Engineer: The target is the MPN domain of UPF0758 protein FMG_0357 from Finegoldia magna.

Target sequence: SLNDPDSVAEIFCNEIGSCDVENFYALLLDTKNRIISKELISKGTINQSIVHPREVFKSAIKKGANSIILVHNHPSGSLIPSNADIEVTKRLDKVGDLVGIQVLDHIIVSSNDSLSMRKGMYF

Starting minibinder: SAKRRRRARAARAVLELMKDDVSPRPPDTVVDLLLDLSDDDFERAMAQFRRTAAAYLRAKAERDGQ

Predicted complex (target, then binder):
């Protein structure tokens, strides 16, 4: 099961960490933190118009997810969350609270490193 | 349809229980999410949604000293 950011980073660093465009994923988890599904939500610039809570949570509800983890990369390799990253994460967190599907974390990955937005207290 | 309208009304009623006068919420986004679900998914989601509202009201009552 997924219990920390390093487990998420191991899954994603090789797949998207060096990608030339931003890729935004939602990991859907069951009650034991096992991955139900790895869902690509968006390619390209991340903002609230492109990463829409309806699309994220519709899939999560349909598949019976207990919780989700958000993951994305920055083409620059920077792990520092942008203001858009923070705003999107806060919005998804609020919707998740309302529908009972907790956003456990948002992990930013590079080719060999990651940052937990929850541990960094960004949301 | 009458079913869609009834479901929208039910979802909005639950959101109203969790209304935060200081921090606006995106209630139409949550309602639209729920209305896009199959019948079985809608019922499961509404059951959880009502549980979330109940927890919210209990926490609010404790903060407000009620």
């Amino acid at each position: 099961s997924l219990n920390d950011p390093d487990s998420v980073a191991e899954i994603f660093c090789n797949e998207i960490g060096s990608c030339d465009v931003e890729n935004f994923y939602a990991l859907l988890l069951d009650t034991k933190n096992r991955i139900i599904s790895k869902e690509l939500i968006s390619k390209g610039t991340i903002n609230q118009s492109i990463v829409h809570p309806r699309e994220v949570f519709k899939s999560a509800i349909k598949k019976g997810a207990n919780s989700i983890i958000l993951v994305h990369n920055h083409p620059s390799g920077s792990l520092i969350p942008s203001n858009a990253d923070i705003e999107v994460t806060k919005r998804l967190d609020k919707v998740g609270d309302l529908v009972g599907i907790q956003v456990l974390d948002h992990i930013i990955v590079s080719s060999n490193d990651s940052l937990s937005m929850r541990k960094g207290m960004y949301f | 349809s009458a079913k869609r309208r009834r479901r929208a009304r039910a979802a909005r009623a639950v959101l109203e229980l969790m209304k935060d006068d200081v921090s606006p919420r995106p209630p139409d986004t949550v309602v639209d999410l729920l209305l896009d679900l199959s019948d079985d998914d809608f019922e499961r989601a509404m059951a959880q949604f009502r549980r979330t509202a109940a927890a919210y009201l209990r926490a609010k009552a404790e903060r407000d000293g009620q």

All structures and effects on binding are computed, not measured.

What does the binder mutation Phe49Leu do?

Analyst: Phe49, in helix 3, rests against the target's Leu98. Predicted affinity rises sharply with leucine, and this becomes the running best. Leu49 keeps that contact, while the binder's Val30, Asp41 and Gln48 gain contacts with the target's Val95, Ile61 and Val99, respectively. The smaller hydrophobic side chain probably lets the surfaces settle closer together.

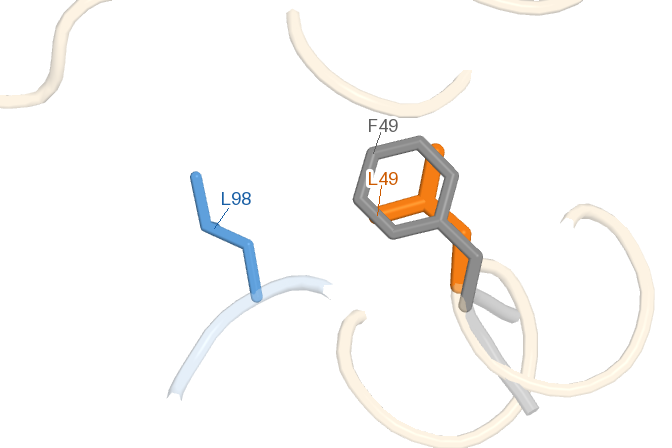
Phe49Leu beside the target's Leu98, with the old side chain gray, the new one orange and the target residue blue. Dashes in these pictures mark polar contacts in a single prediction; the discussion ignores those that don't recur across predictions.

Engineer: What about Leu15Phe, in helix 1?

Analyst: Leu15 also lies against the target's Leu98. The mutation is expected to hurt badly, and no reliable bound arrangement emerges. The aromatic ring may be too bulky for a space that suits leucine.

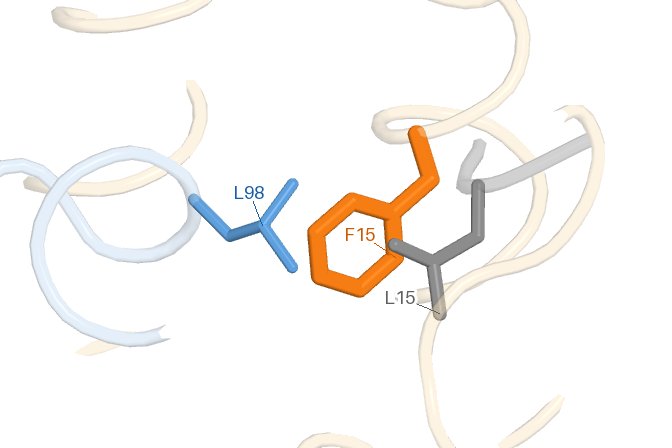
Leu15Phe, shown with the target's Leu98.

Engineer: Back at position 49, how does Leu49Gln fare?

Analyst: It replaces the leucine touching the target's Leu98, and predicted affinity falls steeply. The binder can no longer be placed with confidence. A polar amide is probably a poor partner for this hydrophobic spot.

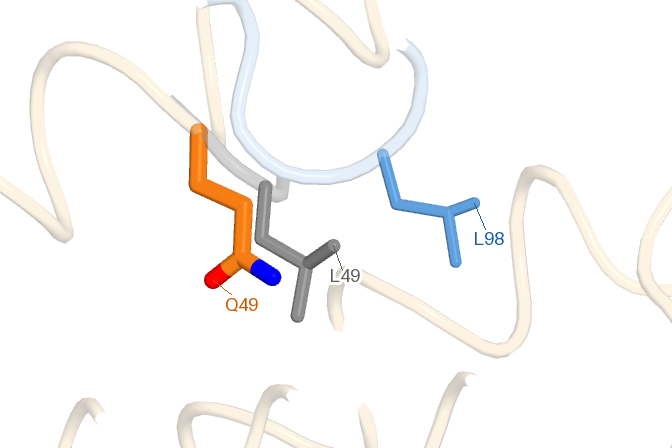
Leu49Gln near Leu98 of the target.

Engineer: And Leu37Asp, in the loop between helices 2 and 3?

Analyst: Leu37 contacts the target's Lys58 and Ile61. This step is predicted to be harmful. The binder adopts a different pose, with Asp37 against the target's Lys94. Although lysine is positively charged, the original site seems to need nonpolar contact with its carbon chain and with Ile61.

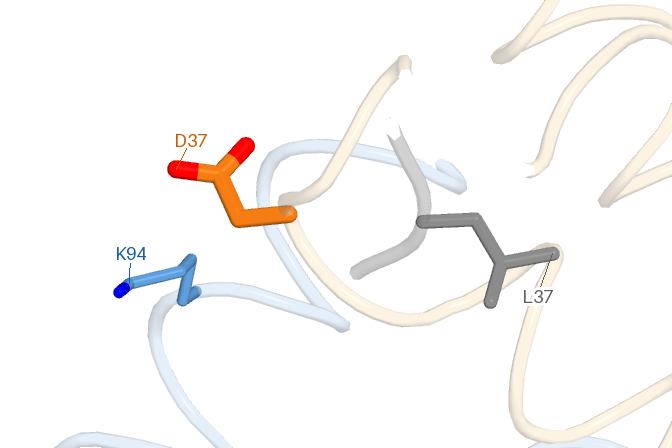
Leu37Asp with the target's Lys94, the old binder superimposed on the new pose.

Engineer: What happens with Gln48Glu, in helix 3?

Analyst: Gln48 sits against the target's Val99 and the adjoining loop residue Gly100. Glutamate is expected to reduce affinity. It only grazes those residues and the target's Leu98. Its shape resembles glutamine's, so the likely problem is a charge beside a largely nonpolar surface.

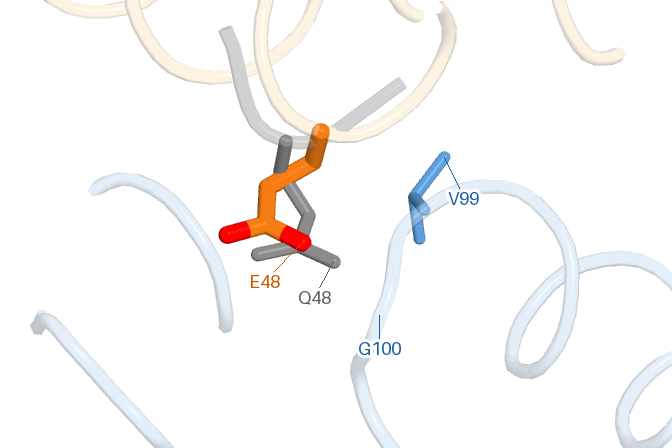
Gln48Glu alongside the target's Val99 and Gly100.

Engineer: How about Leu33Glu, in helix 2?

Analyst: Leu33 nestles among the target's Arg54, Phe57, Lys58 and Ile61. The mutation is predicted to be very harmful, leaving no trustworthy pose. Burying a carboxylate against Phe57 and Ile61 probably costs more than the nearby positive charges repay.

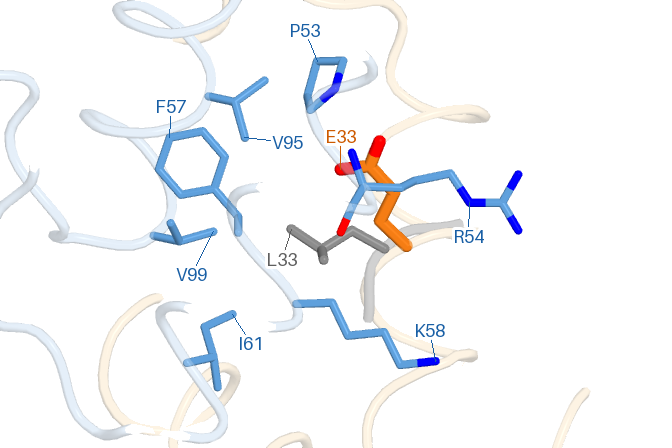
Leu33Glu overlaid on the earlier pose, among target residues including Arg54, Phe57, Lys58 and Ile61.

Engineer: In the same helix, what does Thr29Asp do?

Analyst: Thr29 touches the target's Pro53 and hydrogen-bonds to its Arg91. Aspartate is expected to enhance affinity, and it joins Leu49 in the running best. Asp29 keeps the Pro53 contact and forms a salt bridge with Arg91, a charge pairing that plausibly explains the gain. The binder's Val30 also reaches the target's Leu98, and its Asp36 the target's Arg54.

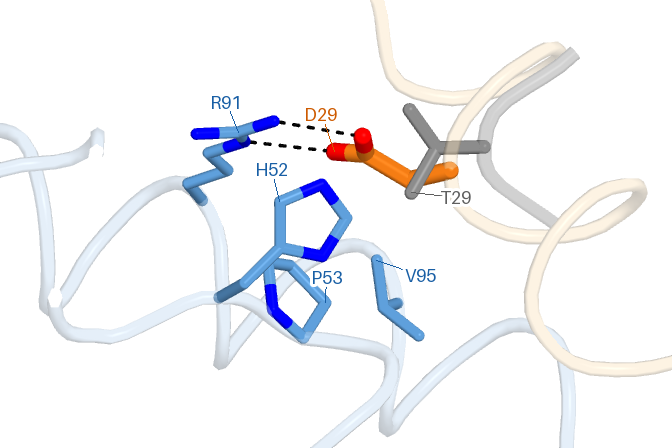
Thr29Asp with the target's His52, Pro53, Arg91 and Val95.

Engineer: And Ser23Glu, in the loop before helix 2?

Analyst: Ser23 only brushes the target's Lys94. Predicted affinity is essentially unchanged, so the running best keeps serine. Glu23 finds no lasting partner on the target, and the binder's Val30 loses the target's Leu98. An acid that is merely near a lysine need not pair with it.

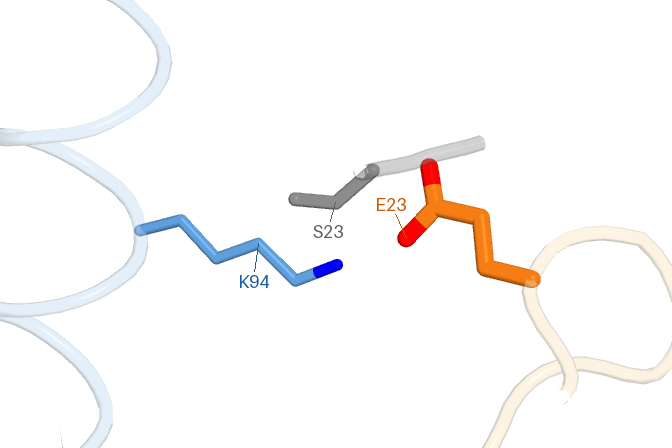
Ser23Glu and the target's Lys94, with the old binder aligned to the new pose.

Engineer: What comes of Leu49Thr?

Analyst: Leu49 still leans on the target's Leu98, and threonine is expected to reduce affinity greatly. Thr49 just skims the target's Leu98 and Val99. The binder's Ala45 gains the target's Ile61, but its Asp36, Asp41 and Gln48 lose their packing against the target's Lys58, Ile61 and Val99, respectively. Threonine seems too short and polar to fill the site.

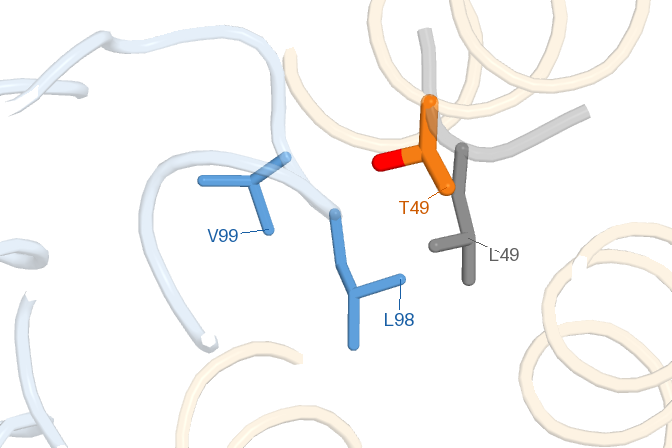
Leu49Thr next to the target's Leu98 and Val99.

Engineer: How does Asp41Trp, in helix 3, compare?

Analyst: Asp41 lies against the target's Ile61. With tryptophan, predicted affinity falls a long way, and the binder's placement becomes uncertain. The large ring may not fit, or aspartate may have a structural role that tryptophan cannot fill.

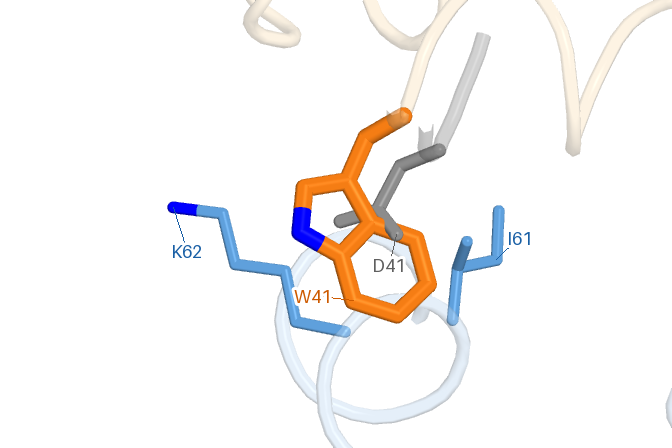
Asp41Trp with Ile61 and Lys62 of the target.

Engineer: What about Leu37Ala?

Analyst: This shortens the loop leucine that meets the target's Lys58 and Ile61. It is expected to hurt severely, and no convincing complex is modelled. As aspartate also fares worse than leucine, the position probably needs a substantial hydrophobic side chain.

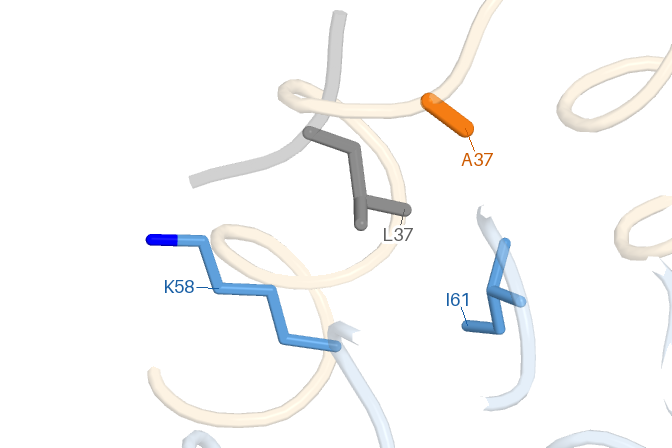
Leu37Ala beside the target's Lys58 and Ile61.

Engineer: With Asp29 in place, what does Leu49Phe do?

Analyst: It restores the starting residue where leucine contacts the target's Leu98. The step is predicted to be strongly harmful. Phe49 still touches Leu98, and the binder's Asp29 even gains the target's Val95, so the contacts alone don't explain it. Taken together, the variants at 49 suggest that both leucine's shape and its nonpolar character matter.

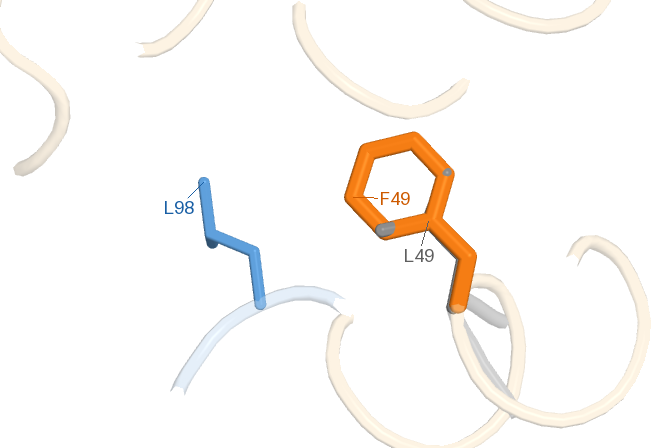
Leu49Phe against the target's Leu98.

Engineer: And Leu15Asp?

Analyst: In the running best, Leu15 makes only glancing contact with the target's Leu98. Predicted affinity falls sharply. Asp15 has no stable target contact, while the binder's Asp29 picks up the target's Val95, which hardly accounts for the loss. Since phenylalanine also fares badly here, Leu15 may help hold the binder's own helices in position.

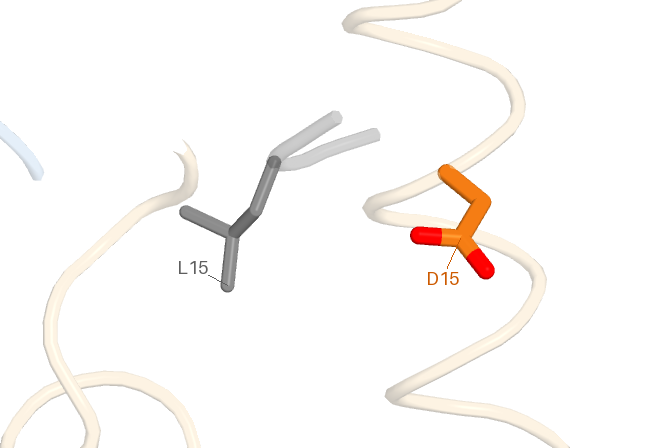
Leu15Asp, with the old binder fitted onto the new pose and no target residue near enough to draw.

Engineer: What is the effect of Gln48Tyr?

Analyst: Gln48 contacts the target's Val99 and Gly100. Tyrosine is expected to reduce affinity substantially. It touches both and adds the target's Leu98, while the binder's Arg25 reaches the target's Arg91. However, the binder's Thr52 loses its packing against Leu98 and its hydrogen bond to that residue's backbone. The ring may displace Thr52, whereas glutamine fits without extra bulk or charge.

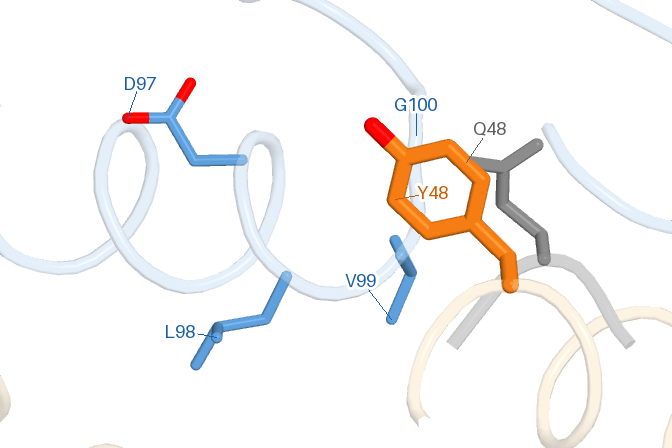
Gln48Tyr with the target's Asp97, Leu98, Val99 and Gly100.

Engineer: How does Asp41Ala turn out?

Analyst: It trims the aspartate resting on the target's Ile61, and is predicted to be highly harmful. No dependable pose remains. With both small and large replacements doing poorly, crowding cannot be the whole explanation. Aspartate may stabilize the beginning of helix 3 or complement nearby target lysines, but the contacts don't settle this.

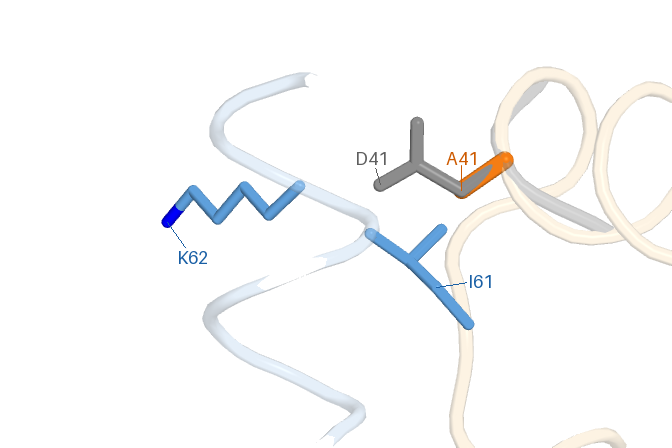
Asp41Ala placed on the earlier pose, with the target's Ile61 and Lys62.

Engineer: What about Asp29Leu?

Analyst: Asp29 touches the target's Pro53 and pairs with its Arg91. Leucine is expected to hurt a great deal. It lies against Arg91, but the salt bridge and the Pro53 contact are gone. This site appears to favor a polar partner for arginine, with aspartate ahead of threonine.

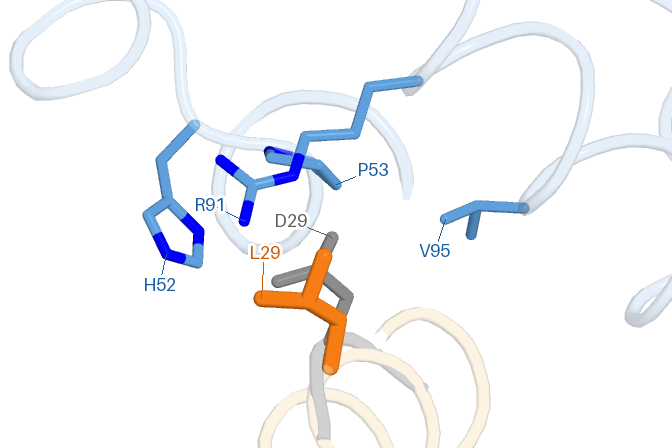
Asp29Leu amid the target's His52, Pro53, Arg91 and Val95.

Engineer: And Leu37Asp again, now that the running best carries Asp29?

Analyst: Leu37 still covers the target's Lys58 and Ile61. Predicted affinity falls steeply, and this time no pose is credible. Lost hydrophobic packing is again the likely cause.

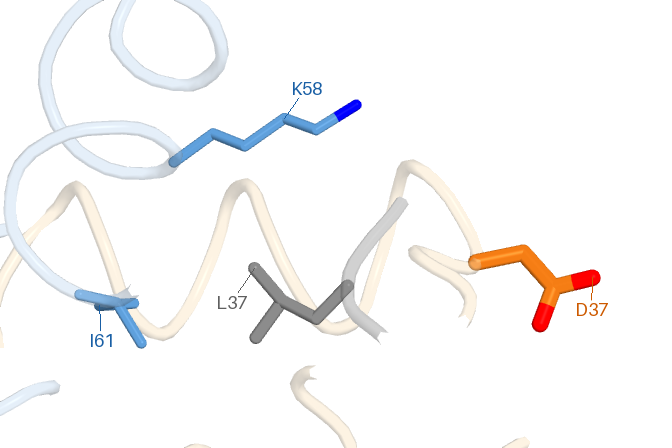
Leu37Asp superimposed on the earlier pose, by the target's Lys58 and Ile61.

Engineer: What does Pro26Ile do, in helix 2?

Analyst: Pro26 contacts the target's Lys94. The mutation is predicted to be helpful and is carried into the running best. Ile26 spans the target's Arg91, Lys94 and Val95. Nearby in the binder, Asp21 gains a salt bridge to Lys94, Val22 packs against that lysine, and Arg25 meets Arg91, although Val30 loses the target's Leu98. Isoleucine probably covers more nonpolar surface, and removing proline may also let the backbone adjust.

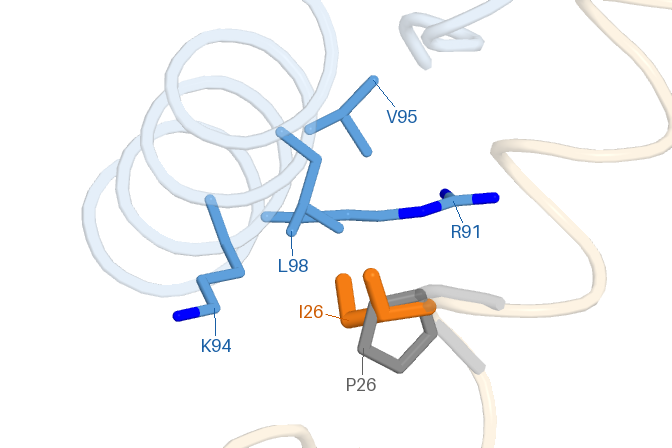
Pro26Ile with the target's Arg91, Lys94, Val95 and Leu98.

Engineer: How about Thr52Ser, in helix 3?

Analyst: Thr52 rests on the target's Leu98 and hydrogen-bonds to its backbone. Serine is predicted to be harmless but offers no clear gain, so threonine stays. Ser52 keeps both interactions and adds a hydrogen bond to the backbone of the target's Asp97, while the binder's Leu33 gains the target's Val99. The shared hydroxyl seems to matter more than threonine's methyl group.

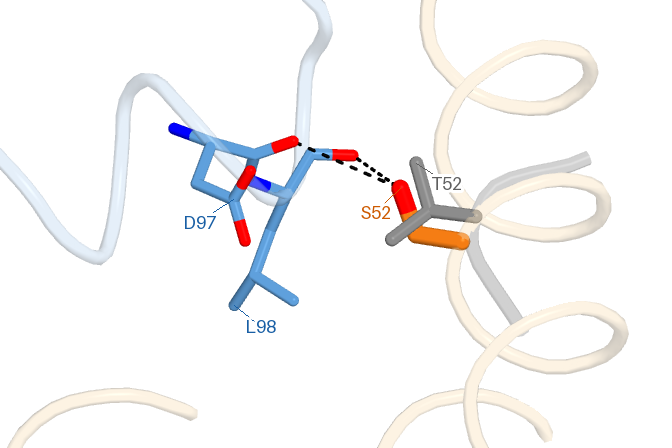
Thr52Ser near the target's Asp97 and Leu98.

Engineer: Which design ranks highest overall?

Analyst: It is Pro26Ile/Thr29Asp/Phe49Leu, with a confidently modelled interface and predicted affinity far above that of the start.

Final sequence: SAKRRRRARAARAVLELMKDDVSPRIPDDVVDLLLDLSDDDFERAMAQLRRTAAAYLRAKAERDGQ

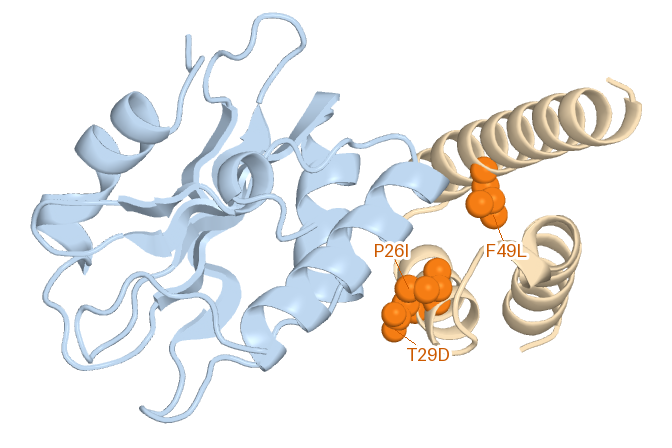
The whole final complex, with the target pale blue, the binder pale orange and side chains that differ from the start as orange spheres.

Engineer: What does this target want from a binder?

Analyst: The predictions favor medium-sized aliphatic side chains against two helical stretches of the target. On one, the binder's Leu33 covers Phe57 and, together with its Leu37, Lys58 and Ile61. On the other, the binder's Leu49 and Met18 meet Leu98, while its Ile26 and Val30 meet Val95.

Around that core, they favor acids placed to pair with the target's basic residues: Asp29 with Arg91 and, judging from modelled contacts alone, Asp21 with Lys94 and Asp36 with Lys58. They also favor a neutral glutamine at binder position 48, a small hydroxyl side chain at 52, and keeping Leu15 and Asp41, whose roles are less clear.

They disfavor charged, polar or shortened replacements for the binder's leucines, aromatic rings at 15, 41, 48 and 49, and leucine in place of the acid at 29. Extra contacts alone are not enough to raise predicted affinity, especially when they cost a neighboring residue its hydrogen bond.